Interviewer: A site built largely from strands and loops, mixing exposed backbone, hydrophobic side chains and charges, asks a binder to cover nonpolar surface without stranding polar groups. This one belongs to the bacterial UPF0235 protein A7E78_12560.

The target sequence is: MSPYLQGCEDGVVISIYVQPRASKNEVVGLLGEELKLRLTSPPVEGAANKLCREFLAKLLGVAKGQVSLVSGEKSRHKRLLVRGLTSDRARHILEG

The starting minibinder, of 63 residues, is: NERVDEAVRFMLRELRRQPPTPEAVRALVRRARRVFRLIGFSEREYREAVREFRREARRMAAQ

Modelled complex:
């Protein structure tokens, strides 16, 4: 059971919590109903958002263009749509 | 209304992946409703975002 993944017709919505200024990009684990990520970006909105999309795309094996920020541009709490990926497949990759 | 602005930008980014025909706009609005419901948008927030998105989409098509 993965509370941070919600399937939809277009793919999967992923809920994350972002900790910036990390020494490396990594998945930490669950933080409540979100997946906690550490990212190397400074806490500047655009940099963190771009790096988040890139890291998730690489992690999930999809093109960066398949990963869209839905909400949380100015927040550590972000929701992203990953097109063309099922919630089950995403869970397998992230927890698997 | 920061959530509304973010939703509009999300929909515009999705629209730019295809020709901005009236059909594409209608389909995107329908599909985006599901995404917005998943992230907890109220009906009012959704309607406001769609109204602004349609306005911006018309501007894109006029160019």
């Amino acid at each position: 059971m993965s509370p941070y993944l919600q399937g939809c017709e277009d793919g999967v919505v992923i809920s994350i919590y972002v900790q910036p200024r990390a020494s490396k990009n990594e998945v930490v684990g669950l933080l409540g109903e979100e997946l906690k990520l550490r990212l190397t970006s400074p806490p500047v909105e655009g940099a963190a958002n771009k790096l988040c999309r890139e890291f998730l795309a690489k992690l999930l094996g999809v093109a960066k263009g398949q990963v869209s920020l839905v909400s949380g541009e100015k927040s550590r709490h972000k929701r992203l749509l990953v097109r063309g990926l099922t919630s089950d497949r995403a869970r397998h990759i992230l927890e698997g | 209304n920061e959530r509304v602005d973010e939703a509009v930008r999300f929909m515009l980014r999705e629209l730019r992946r295809q020709p901005p025909t009236p059909e594409a706009v209608r389909a995107l609005v329908r599909r985006a409703r599901r995404v917005f419901r998943l992230i907890g948008f109220s009906e009012r927030e959704y309607r406001e975002a769609v109204r602004e998105f349609r306005r911006e989409a018309r501007r894109m098509a006029a160019q």

Designer: The binder meets the site with two helices. All structures and outcomes here are computed, and none is confirmed by experiment.

Interviewer: Is R13I, in the binder's first helix, expected to enhance or reduce affinity?

Designer: It is expected to reduce it sharply. Arg13 hydrogen-bonds to the backbone of target Leu69, which an isoleucine side chain cannot do, and the candidate has no reliable docking.

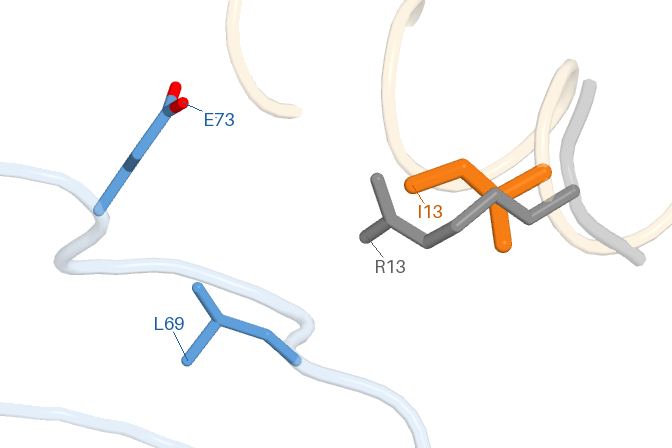
R13I beside target Leu69 and Glu73, with the old side chain gray, the new one orange and target residues blue. The close-ups each come from a single predicted structure, whose polar contacts are dashed; the text follows the consensus of the predictions, so the two can differ.

Interviewer: Would ordering E6T/E14Q give me a better predicted binder?

Designer: No, a far worse one is predicted, with no dependable placement. Binder Glu6 hydrogen-bonds to the backbone of target Gly72 and Glu73, while binder Glu14 bonds to target Ser68 and pairs with Arg83. Losing either carboxylate could be responsible.

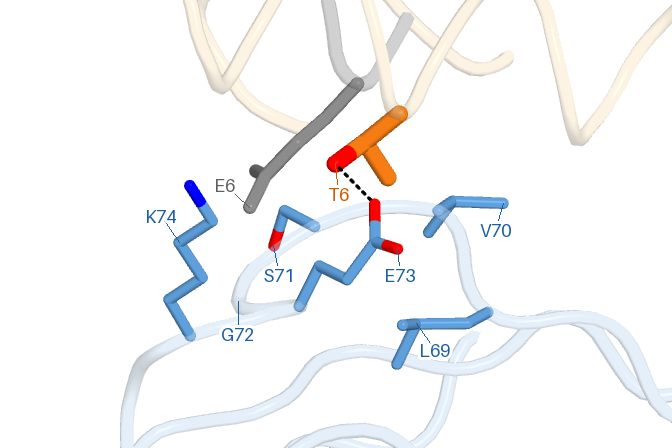
E6T near target Ser71, Gly72 and Glu73.

Interviewer: Relative to the running best, would E6Y/L38S be expected to raise or lower binding?

Designer: It is predicted to lower it greatly. It removes that Glu6 carboxylate along with the second helix's Leu38, which rests against target Gln6. The pose is uncertain, and neither swap can be singled out.

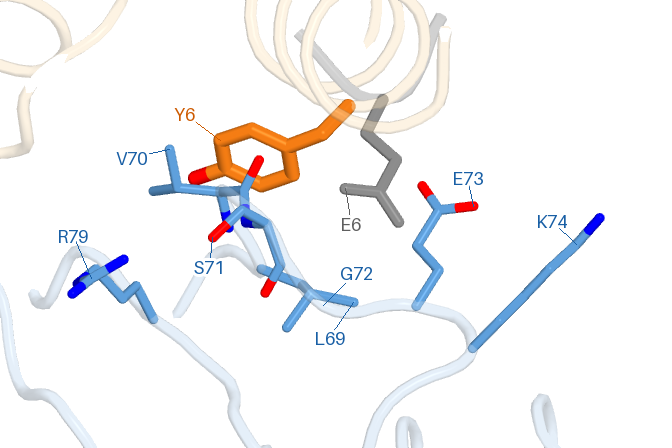
E6Y laid onto the earlier pose, near target Ser71, Gly72 and Glu73.

Interviewer: Is E6Y/R17E expected to enhance affinity or reduce it?

Designer: A large reduction is expected, without a trustworthy pose. Binder Arg17 sits near target Arg83, so reversing its charge might seem attractive, but it also hydrogen-bonds to the target's Gly65 backbone. Both swaps remove groups that engage the target backbone.

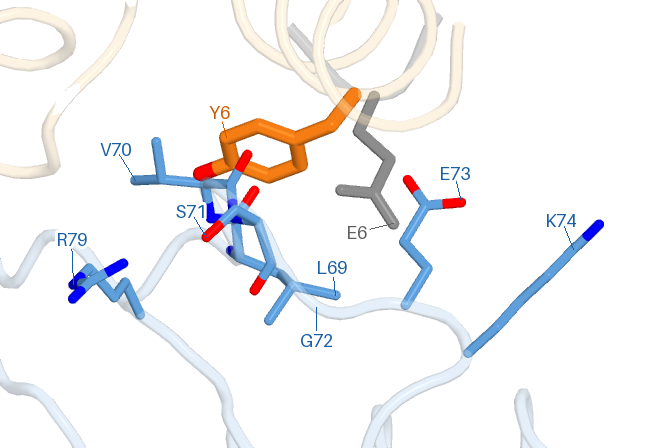
E6Y superimposed on the earlier pose, beside target Gly72, Glu73 and Arg79.

Interviewer: Is L38K predicted to make a better binder?

Designer: No, it is predicted to be much worse, and its placement is unclear. The leucine against target Gln6 becomes a charged residue, probably a poor substitute for nonpolar packing.

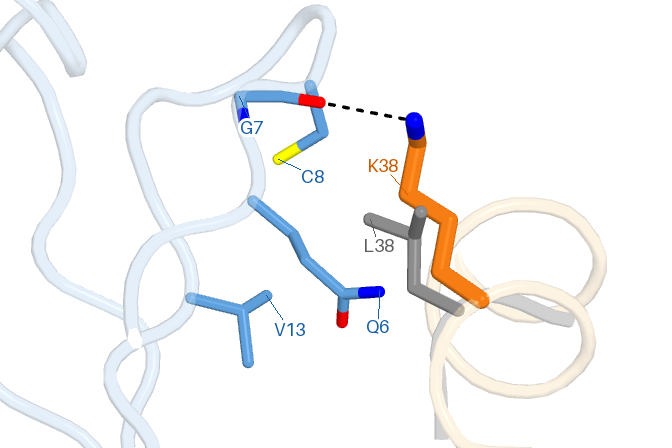
L38K with target Gln6, Cys8 and Val13.

Interviewer: Would V35F be expected to raise or lower binding?

Designer: A steep drop is predicted. Val35, on the binder's second helix, sits against target Val70. A phenyl ring may be too large there, though there is no credible pose to check for a clash.

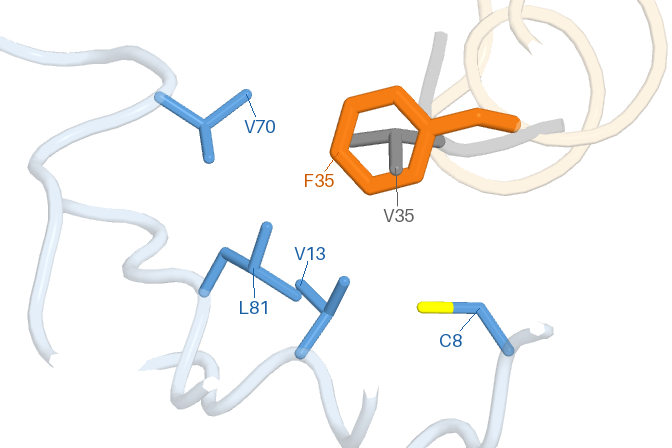
V35F near target Val13, Val70 and Leu81.

Interviewer: Is E6V expected to enhance or reduce affinity?

Designer: A severe reduction is expected, with the docking unresolved. This isolates binder position 6, and suggests that its side-chain hydrogen bonds to the target backbone matter, since valine cannot make them.

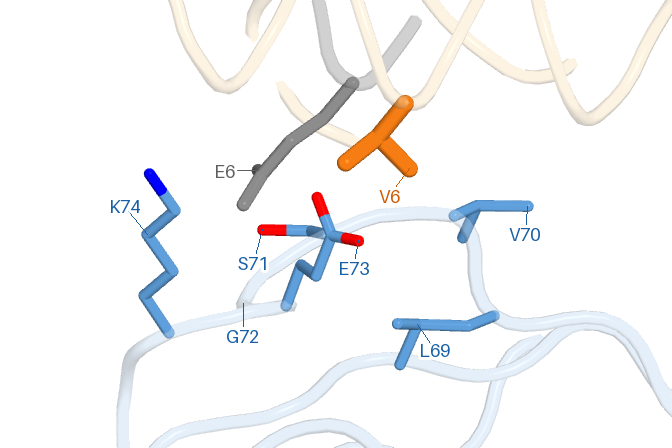
E6V beside target Ser71, Gly72 and Glu73.

Interviewer: Would ordering E6D give me a better predicted binder?

Designer: Yes, a better one is predicted, and it becomes the running best. Asp6 keeps the backbone bonds to target Gly72 and Glu73 and still touches Ser71, but stops packing against the acidic Glu73. The shorter side chain may fit this loop more comfortably. The gain comes despite binder Arg9 losing its salt bridge to Glu73 and binder Arg13 its bond to Leu69.

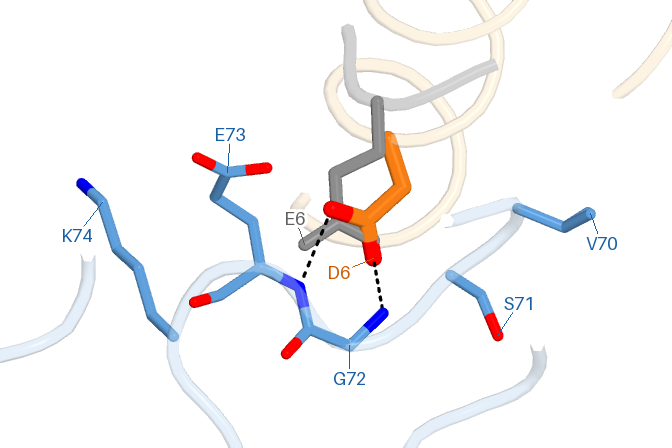
E6D with target Ser71, Gly72 and Glu73.

Interviewer: With Asp6 carried forward, would F10W be expected to raise or lower binding?

Designer: It is predicted to lower it. Phe10, on the binder's first helix, lies against target Ser68, Val70 and Leu81. Tryptophan adds a hydrogen bond to Ser68 and trades Leu81 for Leu69, while binder Arg13 regains its backbone bond. These contacts don't readily explain the decline.

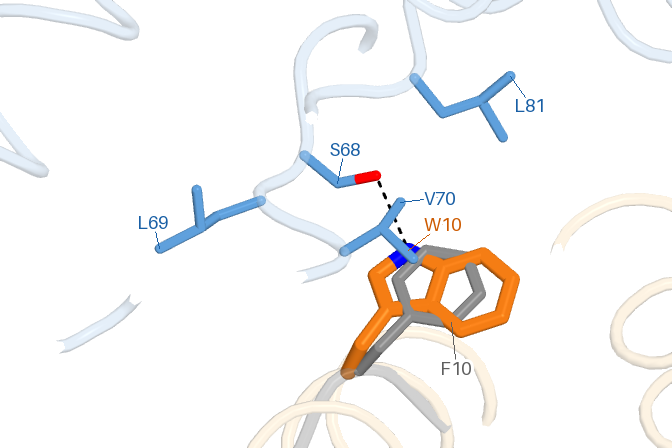
F10W among target Ser68, Leu69, Val70 and Leu81.

Interviewer: Is R13P expected to enhance or reduce affinity?

Designer: It is expected to reduce it greatly, leaving no settled pose. In the running best, Arg13 forms a salt bridge with target Glu73. Proline removes that charge and probably disrupts the helix.

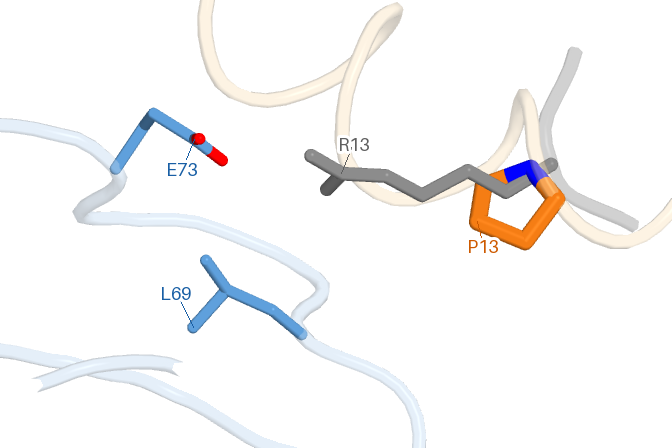
R13P laid onto the earlier pose, near target Leu69 and Glu73.

Interviewer: Would R17Y/I39Q give me a better predicted binder?

Designer: No, the prediction is far worse, with uncertain docking. The binder gives up the arginine bonded to target Gly65, and its Ile39, which leans on target Arg79, turns polar. Either could contribute.

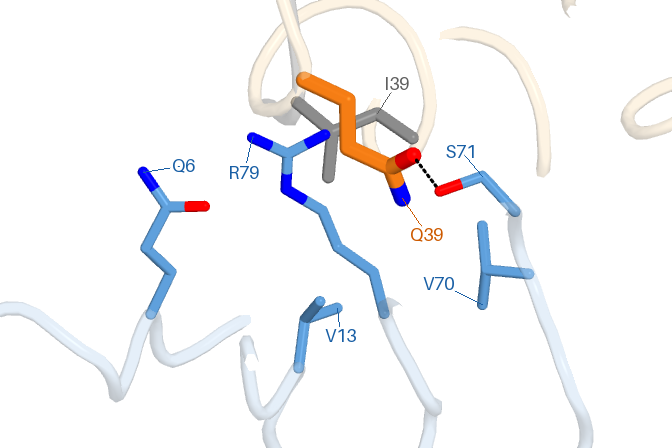
I39Q near target Val13, Val70 and Arg79.

Interviewer: Would L38S alone be expected to raise or lower binding?

Designer: It is predicted to lower it a great deal. Binder Leu38 packs against target Gln6 and Val13, and its backbone hydrogen-bonds to Gln6. Serine only grazes those residues and Cys8, suggesting that this spot needs nonpolar bulk.

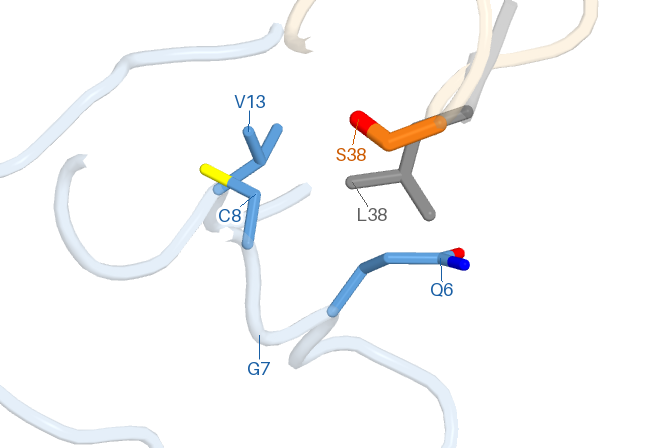
L38S beside target Gln6, Cys8 and Val13.

Interviewer: Is F10L expected to enhance or reduce affinity?

Designer: A large reduction is expected, and the candidate finds no convincing position. Leucine is still hydrophobic, but it is smaller than phenylalanine and has no flat ring, so it probably cannot cover target Ser68, Val70 and Leu81 in the same way.

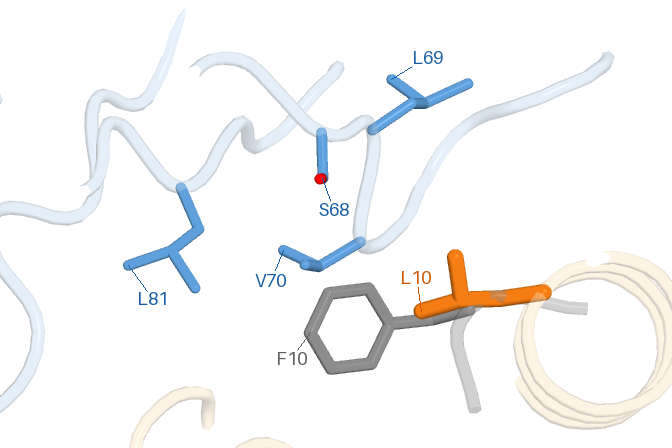
F10L near target Ser68, Val70 and Leu81.

Interviewer: Would ordering R17K/F41Y give me a better predicted binder?

Designer: Yes, it is predicted to be better, so both swaps join Asp6 in the running best. Binder Lys17 loses the bond to target Gly65 and remains near Arg83. Tyr41, in a binder loop, brushes target Ser71, whereas phenylalanine makes no lasting contact. Binder Arg31 also loses its salt bridge to target Asp10 and approaches Arg83. None of this clearly explains the gain, and neither swap can take the credit alone.

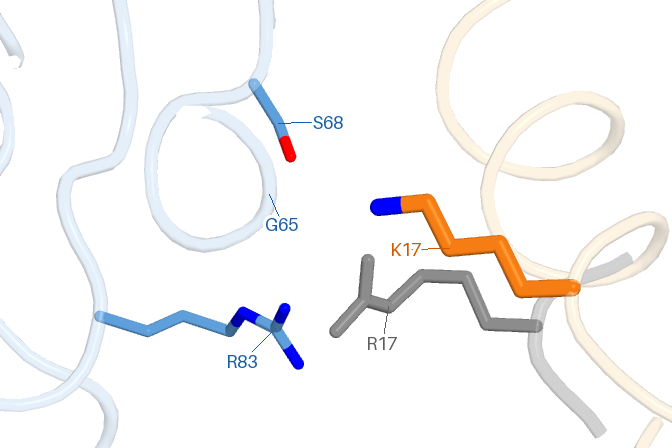
R17K with target Gly65, Ser68 and Arg83.

Interviewer: Against that running best, would F10D/L38N be expected to raise or lower binding?

Designer: A sharp fall is predicted, with no reliable placement. Binder Phe10 covers target Ser68, Val70 and Leu81, and binder Leu38 now rests on target Gln6, Cys8 and Val13. Putting small polar groups at both places probably undoes the packing of both helices, though their shares cannot be separated.

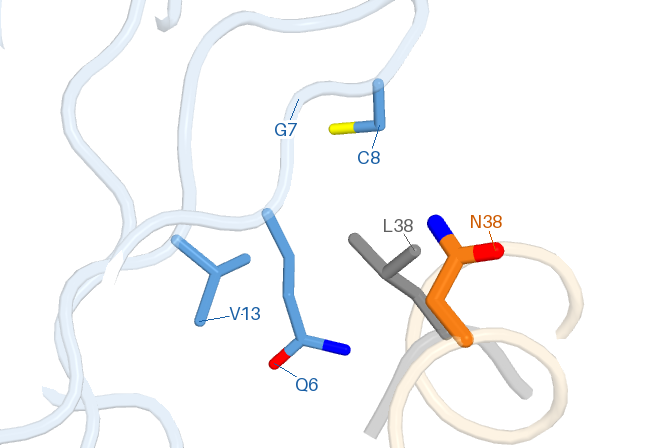
L38N laid onto the earlier pose, beside target Gln6, Cys8 and Val13.

Interviewer: Is D6N expected to enhance or reduce affinity?

Designer: It is expected to reduce it greatly. Asparagine still touches target Ser71 but loses the hydrogen bonds to the Gly72 and Glu73 backbone. It is nearly the same size as aspartate, which suggests that the loop needs the carboxylate itself, a strong acceptor for backbone NH groups. Binder Arg9 and Arg31 recover their salt bridges to target Glu73 and Asp10, apparently without making up the loss.

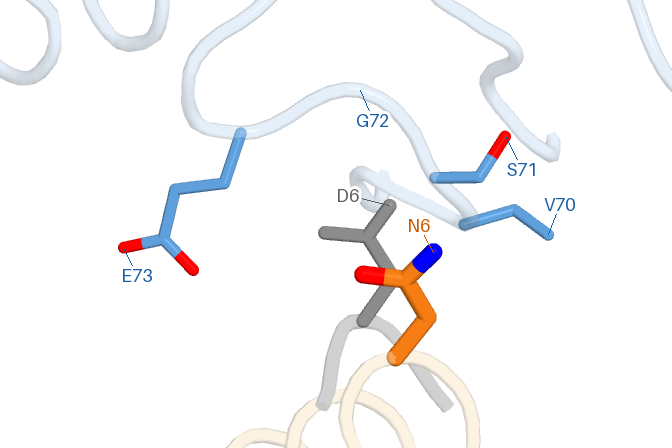
D6N beside target Ser71, Gly72 and Glu73.

Interviewer: Would R34N give me a better predicted binder?

Designer: No, a roughly equivalent one is predicted, and the running best keeps Arg34. That arginine, on the second helix, lies against target Glu9 and forms salt bridges with both Glu9 and Asp10, while asparagine only skims Glu9. These ion pairs seem to add little, perhaps because water competes for them.

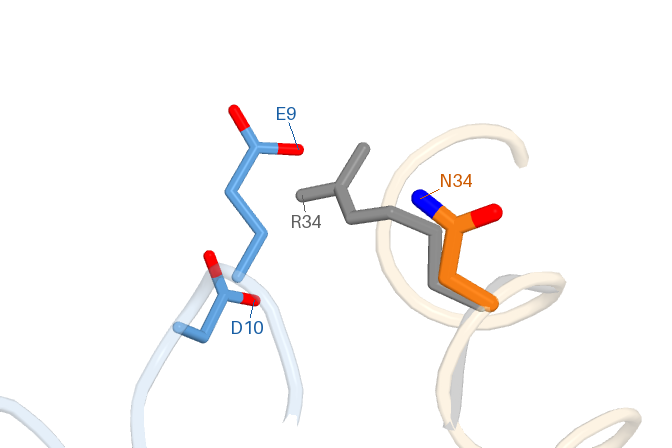
R34N near target Glu9 and Asp10.

Interviewer: With Asp6, Lys17 and Tyr41 in the binder, would F10W be expected to raise or lower binding?

Designer: Here it is predicted to raise it, and Trp10 enters the running best. It hydrogen-bonds to target Ser68 and stays against Val70, giving up phenylalanine's contact with Leu81. Binder Glu14 loses its own bond to Ser68, binder Arg31 pairs with target Asp10 again, and binder Lys17 is no longer close to target Arg83. The same swap is unfavorable without R17K/F41Y, so its effect seems to depend on the surrounding sequence. The better arrangement of charges may contribute, but the contacts don't settle it.

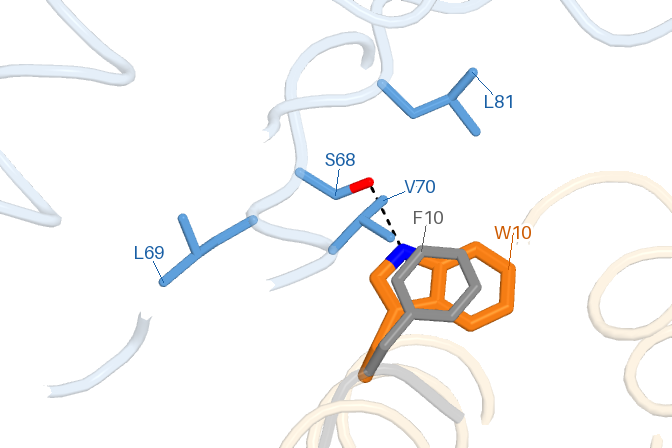
F10W with target Ser68, Leu69, Val70 and Leu81.

Interviewer: Is I39W expected to enhance or reduce affinity?

Designer: A severe reduction is expected, and the docking becomes uncertain. Binder Ile39 fits against target Val13 and Arg79, and there is probably too little room for an indole ring.

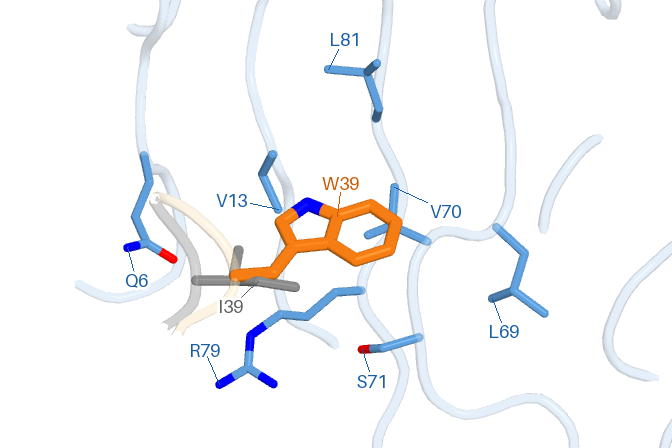
I39W superimposed on the earlier pose, near target Val13, Val70 and Arg79.

Interviewer: Which candidate ranks highest overall?

Designer: The one carrying E6D/F10W/R17K/F41Y. It is predicted to be far better than the start, and its interface is modelled with confidence.

Its sequence is: NERVDDAVRWMLRELRKQPPTPEAVRALVRRARRVFRLIGYSEREYREAVREFRREARRMAAQ

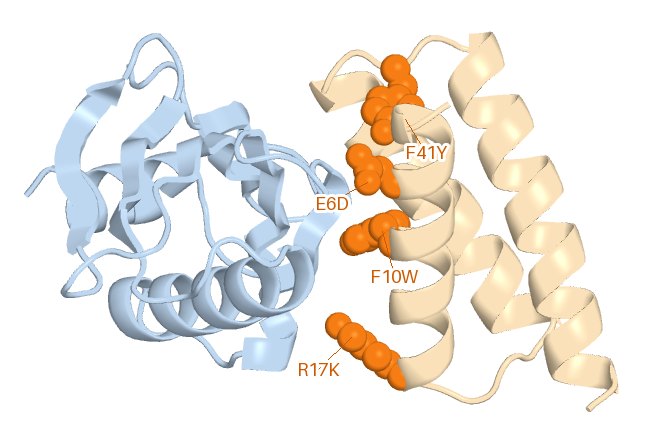
The whole final complex, with the target pale blue, the binder pale orange and the side chains that differ from the start as orange spheres.

Interviewer: What does this target want from a binder?

Designer: On the binder's first helix, the predictions favor a carboxylate at position 6, preferably aspartate, to engage the backbone of target Gly72 and Glu73. They favor an aromatic ring at position 10 over target Val70, with tryptophan ahead of phenylalanine only when Lys17 and Tyr41 are present. Those two are supported as a pair, and in the final model Lys17 reaches the backbone of target Gly65. Binder Arg13, paired with target Glu73, looks worth keeping.

On the second helix, the predictions favor moderately sized aliphatic residues: Val35 on target Val70, Leu38 on target Gln6, Cys8 and Val13, and Ile39 on target Val13 and Arg79. Binder Phe36 also covers Val70 but is never varied, and the salt bridges of binder Arg34 appear dispensable. The predictions argue against neutralizing position 6, shrinking position 10, putting isoleucine or proline at 13, making 38 polar or charged, and placing large rings at 35 or 39.